# A nanobody on the helical face of a DUF465 protein

The surface covered by this nanobody lay along two helical stretches and the loop joining them, where acidic and basic side chains surrounded a small hydrophobic patch. It belonged to a DUF465 domain-containing protein from Shimwellia, and the sequence used may be just one domain.

Target: MFPDLNHLIPELKDANPRFRALFTRHQNLDREITDLEYIDGRGPCDKDKVAAMKREKLKIKDELYQIMRHAARQPQH

Starting nanobody: QVQLVESGGGLVRPGGSLRLSCAASGSSISGIALGWYRQAPGKQRELVARIYVIGVAYYADSVKGRFTISRDNAKNAVYLQMNSLKPEDTAVYYCNARDFAAPITDYWGQGTQVTVSS

Predicted structure:
């Protein structure tokens, strides 16, 4: 997801409840988007609704990125 | 585990309305997608409506503009308002909870009969 920061994900999931909640929500939202896109197994439907869900997913991704950038500036022992 | 119990089914004349309710217990529904399926005799179970966590709702083309799904996280419940009912809406209606955590898990209610007949 963030190639230069991905090494921080396991530690942040363990130590930061906000990060863990956002990460879980991002993964679940991705699966919900897939569900809506391929209801009945015939391909995408309801494009405006899918776009709204994708915008929320991007918003969560941006929040995750900000937490990771902040953690990358903090010394860890 | 989520346990689901439907209510509100019954007999109604064409053009009438019904409101289905589904009470959830065992876990909170606030992080779970909720839906209504139906199965008419001799047909496969079909998705009627689903409401996702952010409040986006899907409707089958056959019910758009007539049915409305809603959720009340505080009451741990999901509803289906059915207006302008037609004989082809006759089916057993099932409440569904779909948890998108890996692995994806479905929970089902026992079903409630809706009959639309003169």
């Amino acid at each position: 997801m963030f190639p230069d920061l991905n090494h921080l994900i396991p530690e942040l999931k363990d130590a930061n409840p906000r990060f863990r909640a956002l990460f879980t929500r991002h993964q679940n939202l991705d699966r919900e988007i897939t569900d809506l896109e391929y209801i009945d197994g015939r391909g995408p439907c309801d494009k405006d609704k899918v776009a709204a869900m994708k915008r929320e997913k991007l918003k969560i991704k941006d929040e995750l990125y900000q937490i990771m950038r902040h953690a990358a500036r903090q010394p860890q022992h | 585990q989520v346990q689901l119990v439907e209510s509100g089914g019954g007999l109604v004349r064409p053009g009438g309305s019904l409101r289905l309710s589904c009470a959830a217990s065992g876990s909170s529904i606030s992080g779970i997608a909720l839906g209504w399926y139906r199965q008419a005799p001799g047909k496969q179970r079909e998705l009627v409506a689903r409401i996702y966590v952010i409040g986006v709702a899907y409707y089958a083309d056959s019910v758009k503009g007539r049915f409305t799904i809603s959720r009340d996280n505080a009451k741990n419940a999901v509803y289906l308002q059915m207006n302008s009912l037609k004989p082809e809406d006759t089916a057993v209606y099932y409440c569904n909870a779909r948890d998108f955590a890996a692995p994806i898990t479905d929970y089902w209610g026992q079903g409630t009969q809706v009959t639309v007949s003169s």

Numbering runs sequentially along each chain, without an antibody scheme. All structures and outcomes here were computed, and none was checked by experiment.

At the start, the binder's CDR2 lay across target E32, L36 and M53, while CDR3 met the helix around target R31 and D35. Each round applied swaps to the incumbent, the best design so far.

## Round 1: A33V, Y52R, A102S

Binder Y52, in CDR2, lay against target E32, D35, L36 and M53, hydrogen-bonding to D35 and the L36 backbone. Binder A33 in CDR1 only grazed target E32, as A102 in CDR3 did target R31.

Applied to the incumbent, these swaps were predicted to disfavor binding strongly, and no reliable pose emerged. Arginine might have suited the nearby acids, but probably could not replace a ring resting on leucine and methionine.

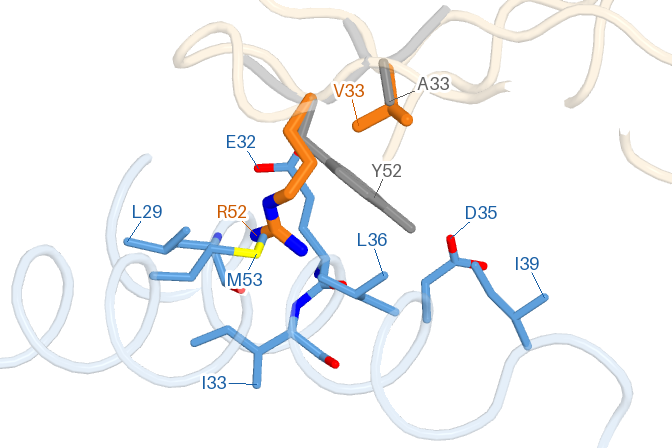
Y52R and A33V near target E32, D35, L36 and M53, with old side chains gray, new ones orange and target residues blue. These views use one predicted model apiece and draw its polar contacts as dashes; the discussion ignores those that don't recur across predictions.

## Round 2: R98N, A101Y, A102E

In CDR3, binder R98 formed a salt bridge with target D35. Binder A101 brushed target N28 and R31, and A102 brushed the same arginine.

The predicted consequence for complex formation was a large loss, with no dependable placement. Removing the charge facing target D35 was a plausible cause, though either enlarged alanine could have contributed.

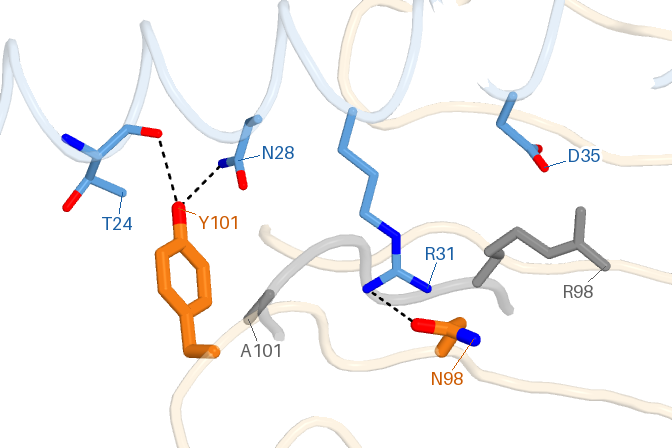
A101Y and R98N near target N28, R31 and D35.

## Round 3: F100Y, I104E

Binder F100, in CDR3, rested on target N28, R31, E32 and D35, with a backbone hydrogen bond to R31. Binder I104 also leaned on target R31.

This pair hurt predicted binding and was dropped. The new tyrosine hydrogen-bonded to target D35 but lost N28 and the backbone bond, while the glutamate found no steady partner. The added polarity apparently did not repay the lost contacts.

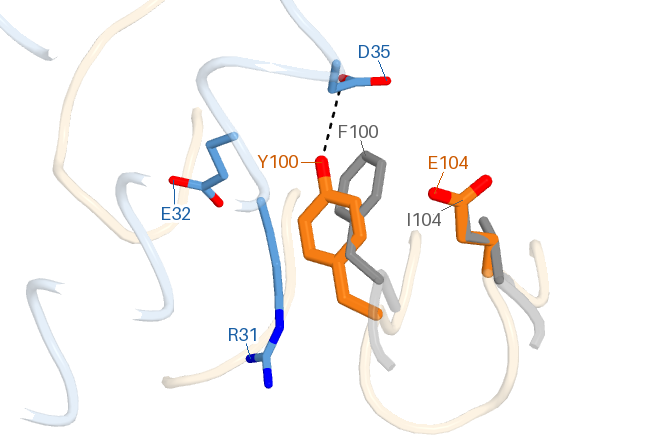
F100Y and I104E near target R31, E32 and D35.

## Round 4: A57K, F100M

Binder A57, in CDR2, made a backbone hydrogen bond to target K49, and F100 still lay along the helix from target N28 to D35.

With these swaps, the binder's modelled grip tightened, giving a new incumbent. K57 kept the backbone bond, M100 packed against target R31, E32 and D35, and binder V53 and I54 reached target N28. Flexible methionine may have fitted the helix more easily, but similar rearrangements accompanied round 3, so the contacts did not explain the gain.

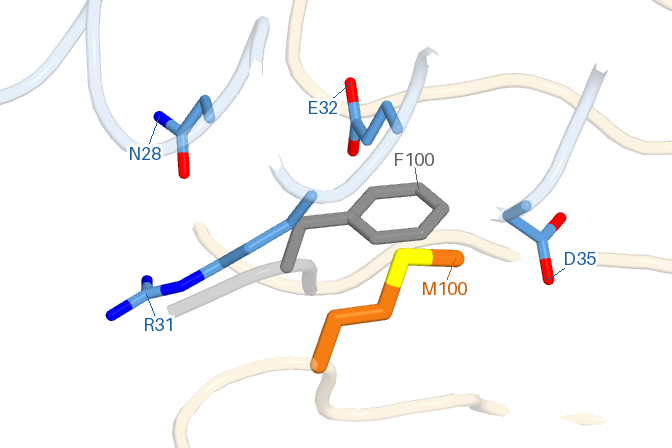
F100M near target N28, R31, E32 and D35.

## Round 5: I54T, V56W, Y58I

All three sat in CDR2. Binder I54 touched target R25, N28, L29 and M53 and bonded to E32 through its backbone. Binder V56 touched target M53, and Y58 covered target L36 and I39.

Applied to the incumbent, the trio was predicted to favor binding, and it was carried forward. T54 added a side-chain hydrogen bond to target E32 and a backbone bond to R25. W56 spread over target K49, A52 and M53 and hydrogen-bonded to E56, while I58 met L36 and K49. The pose shifted, bringing binder Y37 and R50 to target D40.

Threonine and tryptophan each combine a nonpolar surface with a hydrogen-bond donor, which plausibly suited hydrophobic patches edged by glutamates. No single swap could be credited.

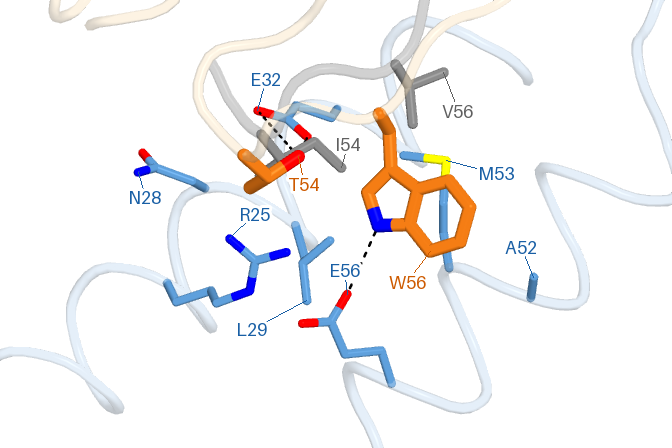
I54T and V56W near target R25, L29, E32, M53 and E56.

## Round 6: Y52R, R98P

Binder Y52 packed on target E32, D35, L36 and M53. Its hydrogen bond and the salt bridge from binder R98 converged on target D35.

The computed effect on the complex was a severe loss, leaving no trustworthy pose. A new arginine at 52 apparently could not compensate for removing both the ring and the original charge, and proline may also have distorted CDR3.

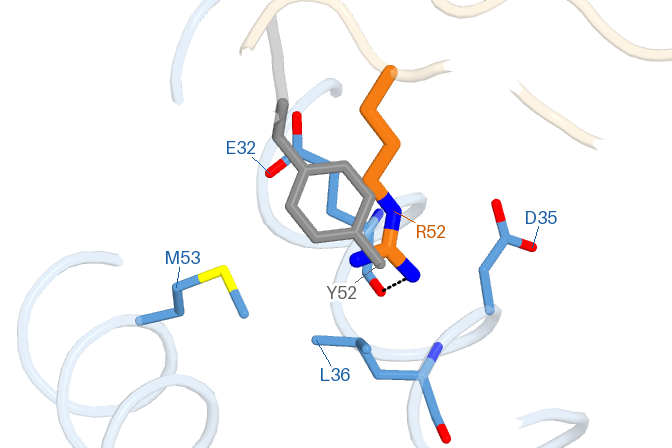
Y52R near target E32, D35, L36 and M53.

## Round 7: R50S, I58W, Y59K

Within CDR2, binder R50 formed salt bridges with target D35 and D40, I58 lay on target L36 and K49, and Y59 skimmed target D46.

These swaps badly hurt predicted binding, and no convincing complex formed. Serine could not supply the lost charge, and tryptophan may have crowded position 58.

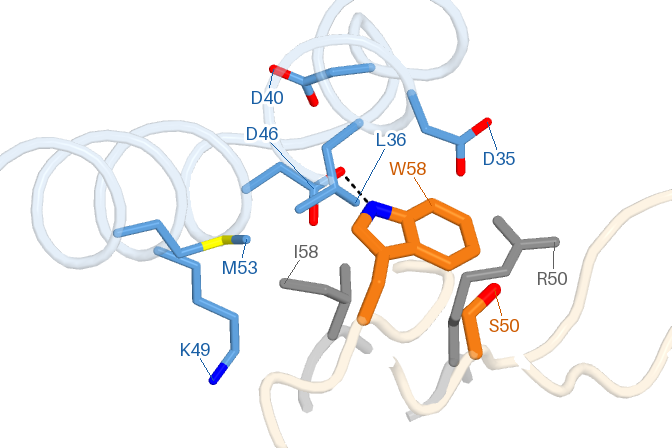
I58W and R50S near target D35, L36, D40 and K49.

## Round 8: W56V, I58Y, M100F

Each swap restored a starting residue. Binder W56 had covered target K49, A52 and M53 and bonded to E56. Binder I58 had touched target L36 and K49, and M100 target R31, E32 and D35.

The binder's predicted grip loosened greatly. Valine lost target A52 and E56, tyrosine traded K49 for I39, and phenylalanine lost E32. The pose shifted, and binder Y37 and R50 let go of target D40. Undoing this much of rounds 4 and 5 probably removed the fit they had gained.

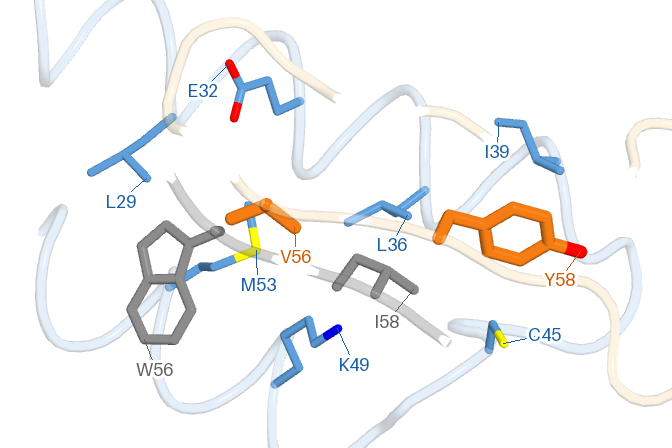
W56V and I58Y near target L36, I39, K49 and M53.

## Round 9: G31D, K57T, A102G

Binder G31 in CDR1 and A102 in CDR3 had no steady target contact, while K57 held target K49 through its backbone.

Applied to the incumbent, the set was predicted to be roughly neutral, and it was not adopted. D31 and G102 made no lasting contacts, T57 kept the backbone bond, and binder M100 stopped packing on target R31. A backbone interaction can survive a change of side chain, which probably explained the tolerance at 57.

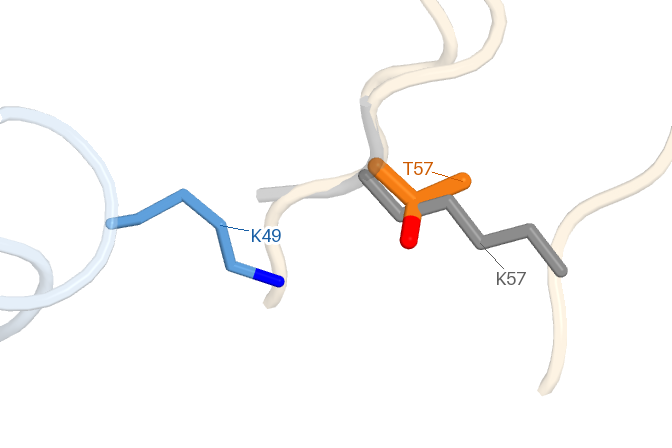
K57T near target K49.

## Round 10: I58L, R98V

Binder I58 sat against target L36 and K49, and R98 was paired with target D35.

For complex formation, the prediction was a large loss, with no settled pose. Leucine was a conservative replacement, so suspicion fell mainly on valine removing the salt bridge, though the two were not tested separately.

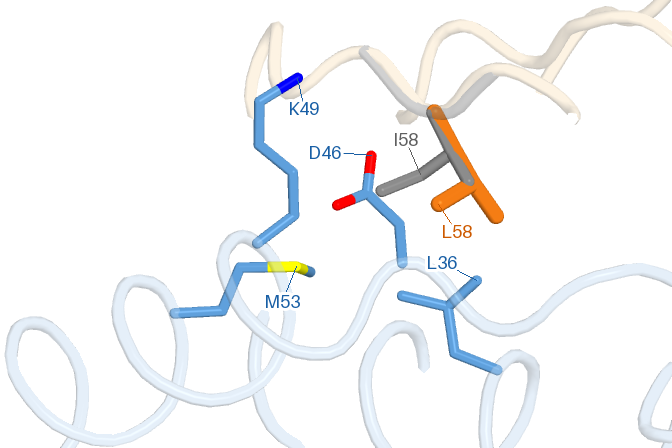
I58L near target L36, D46 and K49.

## Round 11: G31D, I58P, A102G

Binder G31 and A102 still lacked steady contacts, and I58 still lay on target L36 and K49.

This combination helped predicted binding and became the incumbent. P58 kept both partners and added target D46. In the binder framework, Y37 packed on target D40, Q44 hydrogen-bonded to R42 and L47 met I39, although binder R50 lost its bridge to target D40.

D31 and G102 again had no steady partners and had appeared in the neutral round 9, making proline the likeliest contributor. Its compact, rigid ring may have let the binder settle against the target loop.

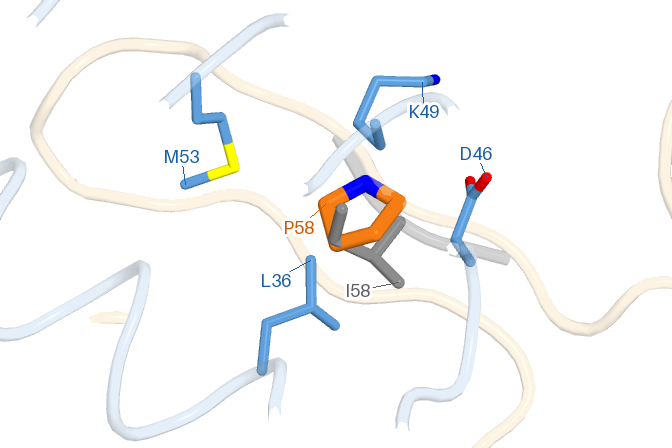
I58P near target L36, D46 and K49.

## Round 12: T54Q, P58Y

Binder T54 nestled among target R25, N28, L29 and E32, hydrogen-bonding to R25 and E32. Binder P58 touched target L36, D46 and K49.

After these swaps, the modelled grip was far looser and no pose was credible. Both replacements were larger, and glutamine may have been too long to reproduce threonine's close bonding.

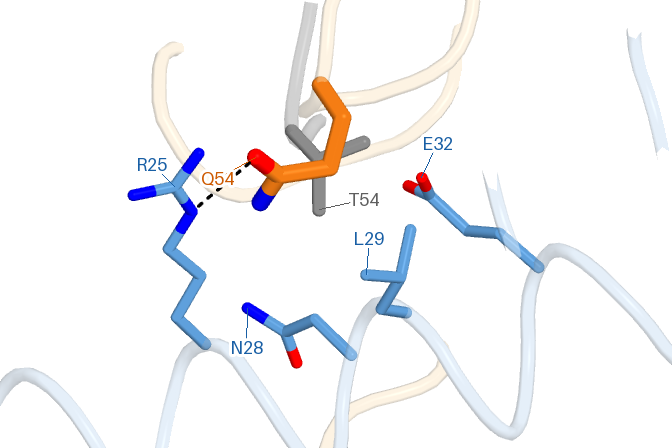
T54Q near target R25, N28, L29 and E32.

## Round 13: W56V, P58Y, M100F

Binder W56 spanned target K49, A52, M53 and E56, and P58 touched target L36, D46 and K49. Binder M100 packed on target E32 and D35, with a backbone bond to R31.

Applied to the incumbent, these reversions were predicted to disfavor binding heavily. Valine retained only target K49 and M53, tyrosine only L36, and phenylalanine touched R31 and D35. Binder Q44 lost its bond to target R42, and T54 its bond to target R25. As in round 8, the damage seemed to spread beyond the swapped positions.

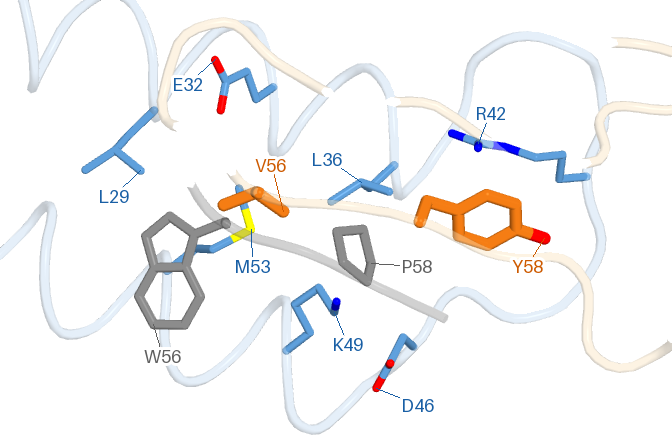
W56V and P58Y near target L36, D46, K49 and M53.

## Round 14: R50K, Y52W, T54N

Binder R50 and Y52 both bonded to target D35, with the ring also covering E32, L36 and M53. Binder T54 bonded to target R25 and E32.

The predicted result for the complex was a steep loss, without a reliable pose. Each swap kept its broad chemical class, suggesting that exact shape mattered at one or more of these positions.

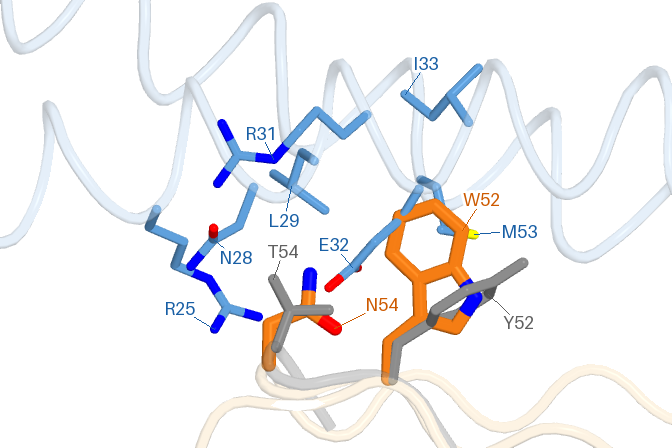
Y52W and T54N near target R25, L29, E32 and M53.

## Round 15: Y52R, P58R, M100I

Binder Y52 and P58 both touched target L36, with Y52 also bonding to target D35 and P58 reaching target D46 and K49. Binder M100 lay along target R31, E32 and D35.

These changes greatly hurt predicted binding, leaving the placement unresolved. Despite the nearby acids, arginines probably made poor neighbors for the target's leucine and lysine.

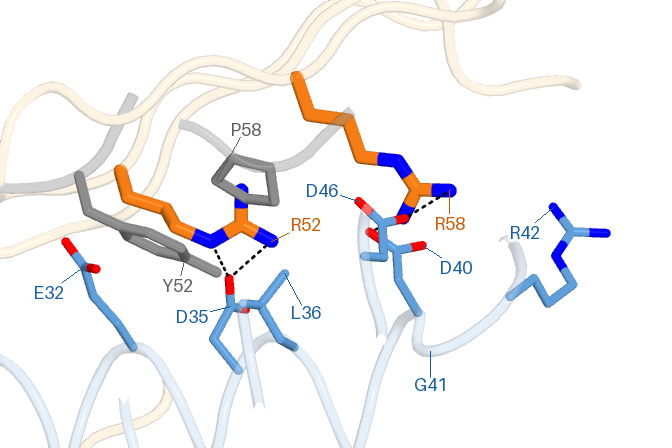
Y52R and P58R near target E32, D35, L36 and D46.

## Round 16: Y52P, Y59W, R98L

Binder Y52 bonded to target D35 amid its usual packing, Y59 made a backbone bond to target D46, and R98 bridged target D35 and D40.

The binder's computed grip weakened sharply, and no firm pose remained. Neither proline nor leucine could replace the side-chain bonds to target D35, a likely explanation whatever tryptophan did.

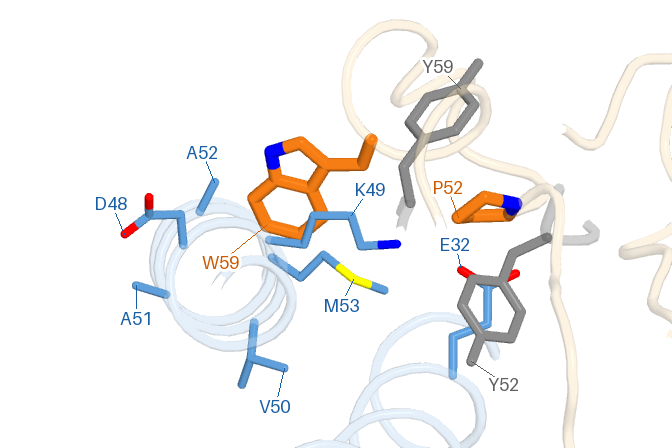
Y52P and Y59W near target E32, K49 and M53.

## Round 17: R50D, Y52N, T54N

Binder R50 paired with target D35, Y52 covered the patch around target L36, and T54 bonded to target R25 and E32.

Applied to the incumbent, the swaps were predicted to be strongly unfavorable, yielding no dependable complex. Aspartate would be expected to repel target D35, and asparagine at 52 offered little packing surface.

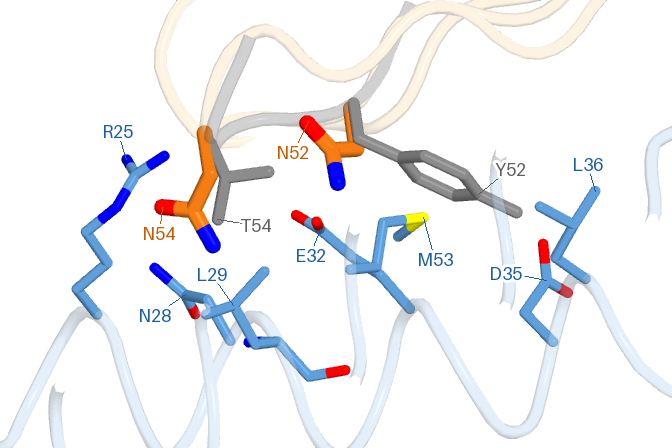
T54N and Y52N near target R25, E32, D35 and L36.

## Round 18: Y59F, R98Y

Binder Y59 held target D46 through its backbone, while R98 formed salt bridges with target D35 and D40.

The modelled consequence was a large loss, with no convincing pose. Phenylalanine removed only a hydroxyl and could in principle keep the backbone bond, so losing the arginine was the likelier cause.

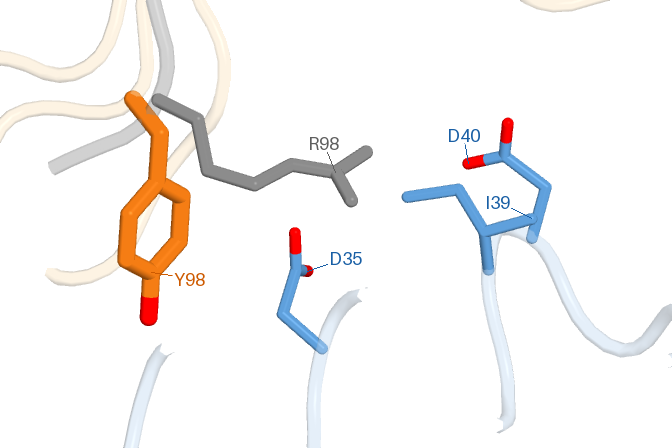
R98Y near target D35, I39 and D40.

## Round 19: Y52S, W56A

Binder Y52 and W56 both rested on target M53, hydrogen-bonding to target D35 and E56 respectively.

This pair severely hurt predicted binding, and the binder found no reliable position. Such small replacements probably left the hydrophobic patch uncovered and its acidic neighbors without these partners.

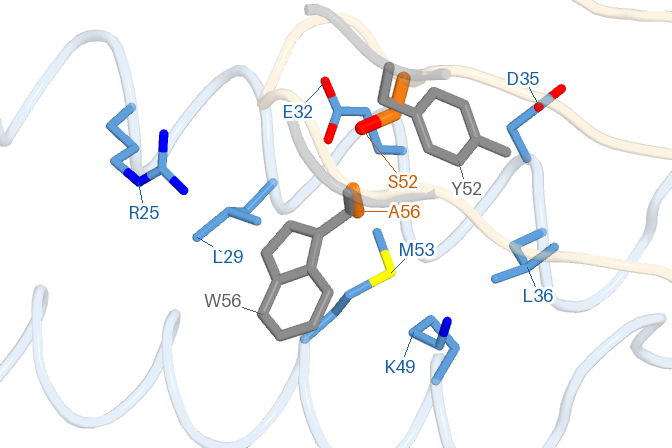
Y52S and W56A near target E32, D35, L36, K49 and M53.

## What this target wants from a binder

The best design came from round 11 and carried G31D, I54T, V56W, A57K, Y58P, F100M and A102G. Its interface was confidently modelled, and its predicted binding was far better than the start's.

Final nanobody: QVQLVESGGGLVRPGGSLRLSCAASGSSISDIALGWYRQAPGKQRELVARIYVTGWKPYADSVKGRFTISRDNAKNAVYLQMNSLKPEDTAVYYCNARDMAGPITDYWGQGTQVTVSS

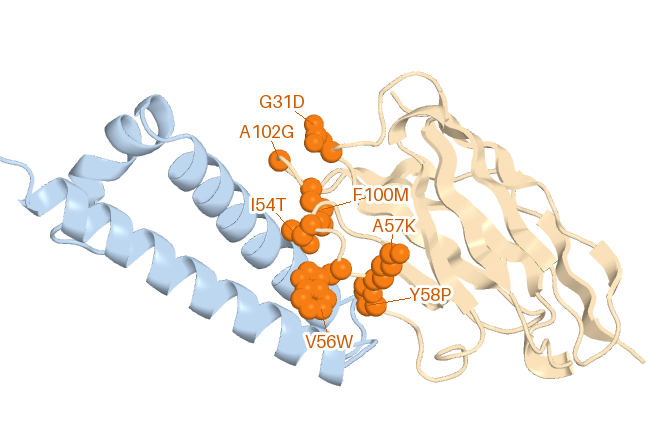
The final complex, with the target pale blue, the binder pale orange and side chains that differ from the start as orange spheres.

The predictions favored surrounding target D35 with binder R50, Y52 and R98: arginines for charge, and tyrosine for a hydrogen bond plus packing on target L36 and M53. Every variant that replaced any of them fared far worse, though always alongside other swaps.

Around that core, the models favored a small hydroxyl-bearing threonine at binder 54 facing target E32, a broad tryptophan at 56 covering target M53 and bonding to E56, a compact proline at 58, and a flexible methionine at 100. Binder 57 and 59 bonded through their backbones, while framework Y37, Q44, L47 and K64 met the target loop. Positions 31 and 102 appeared to matter little.

The predictions argued against removing or reversing the charge facing target D35, replacing Y52 even with another aromatic, shrinking W56, enlarging T54, or putting bulky side chains at 58.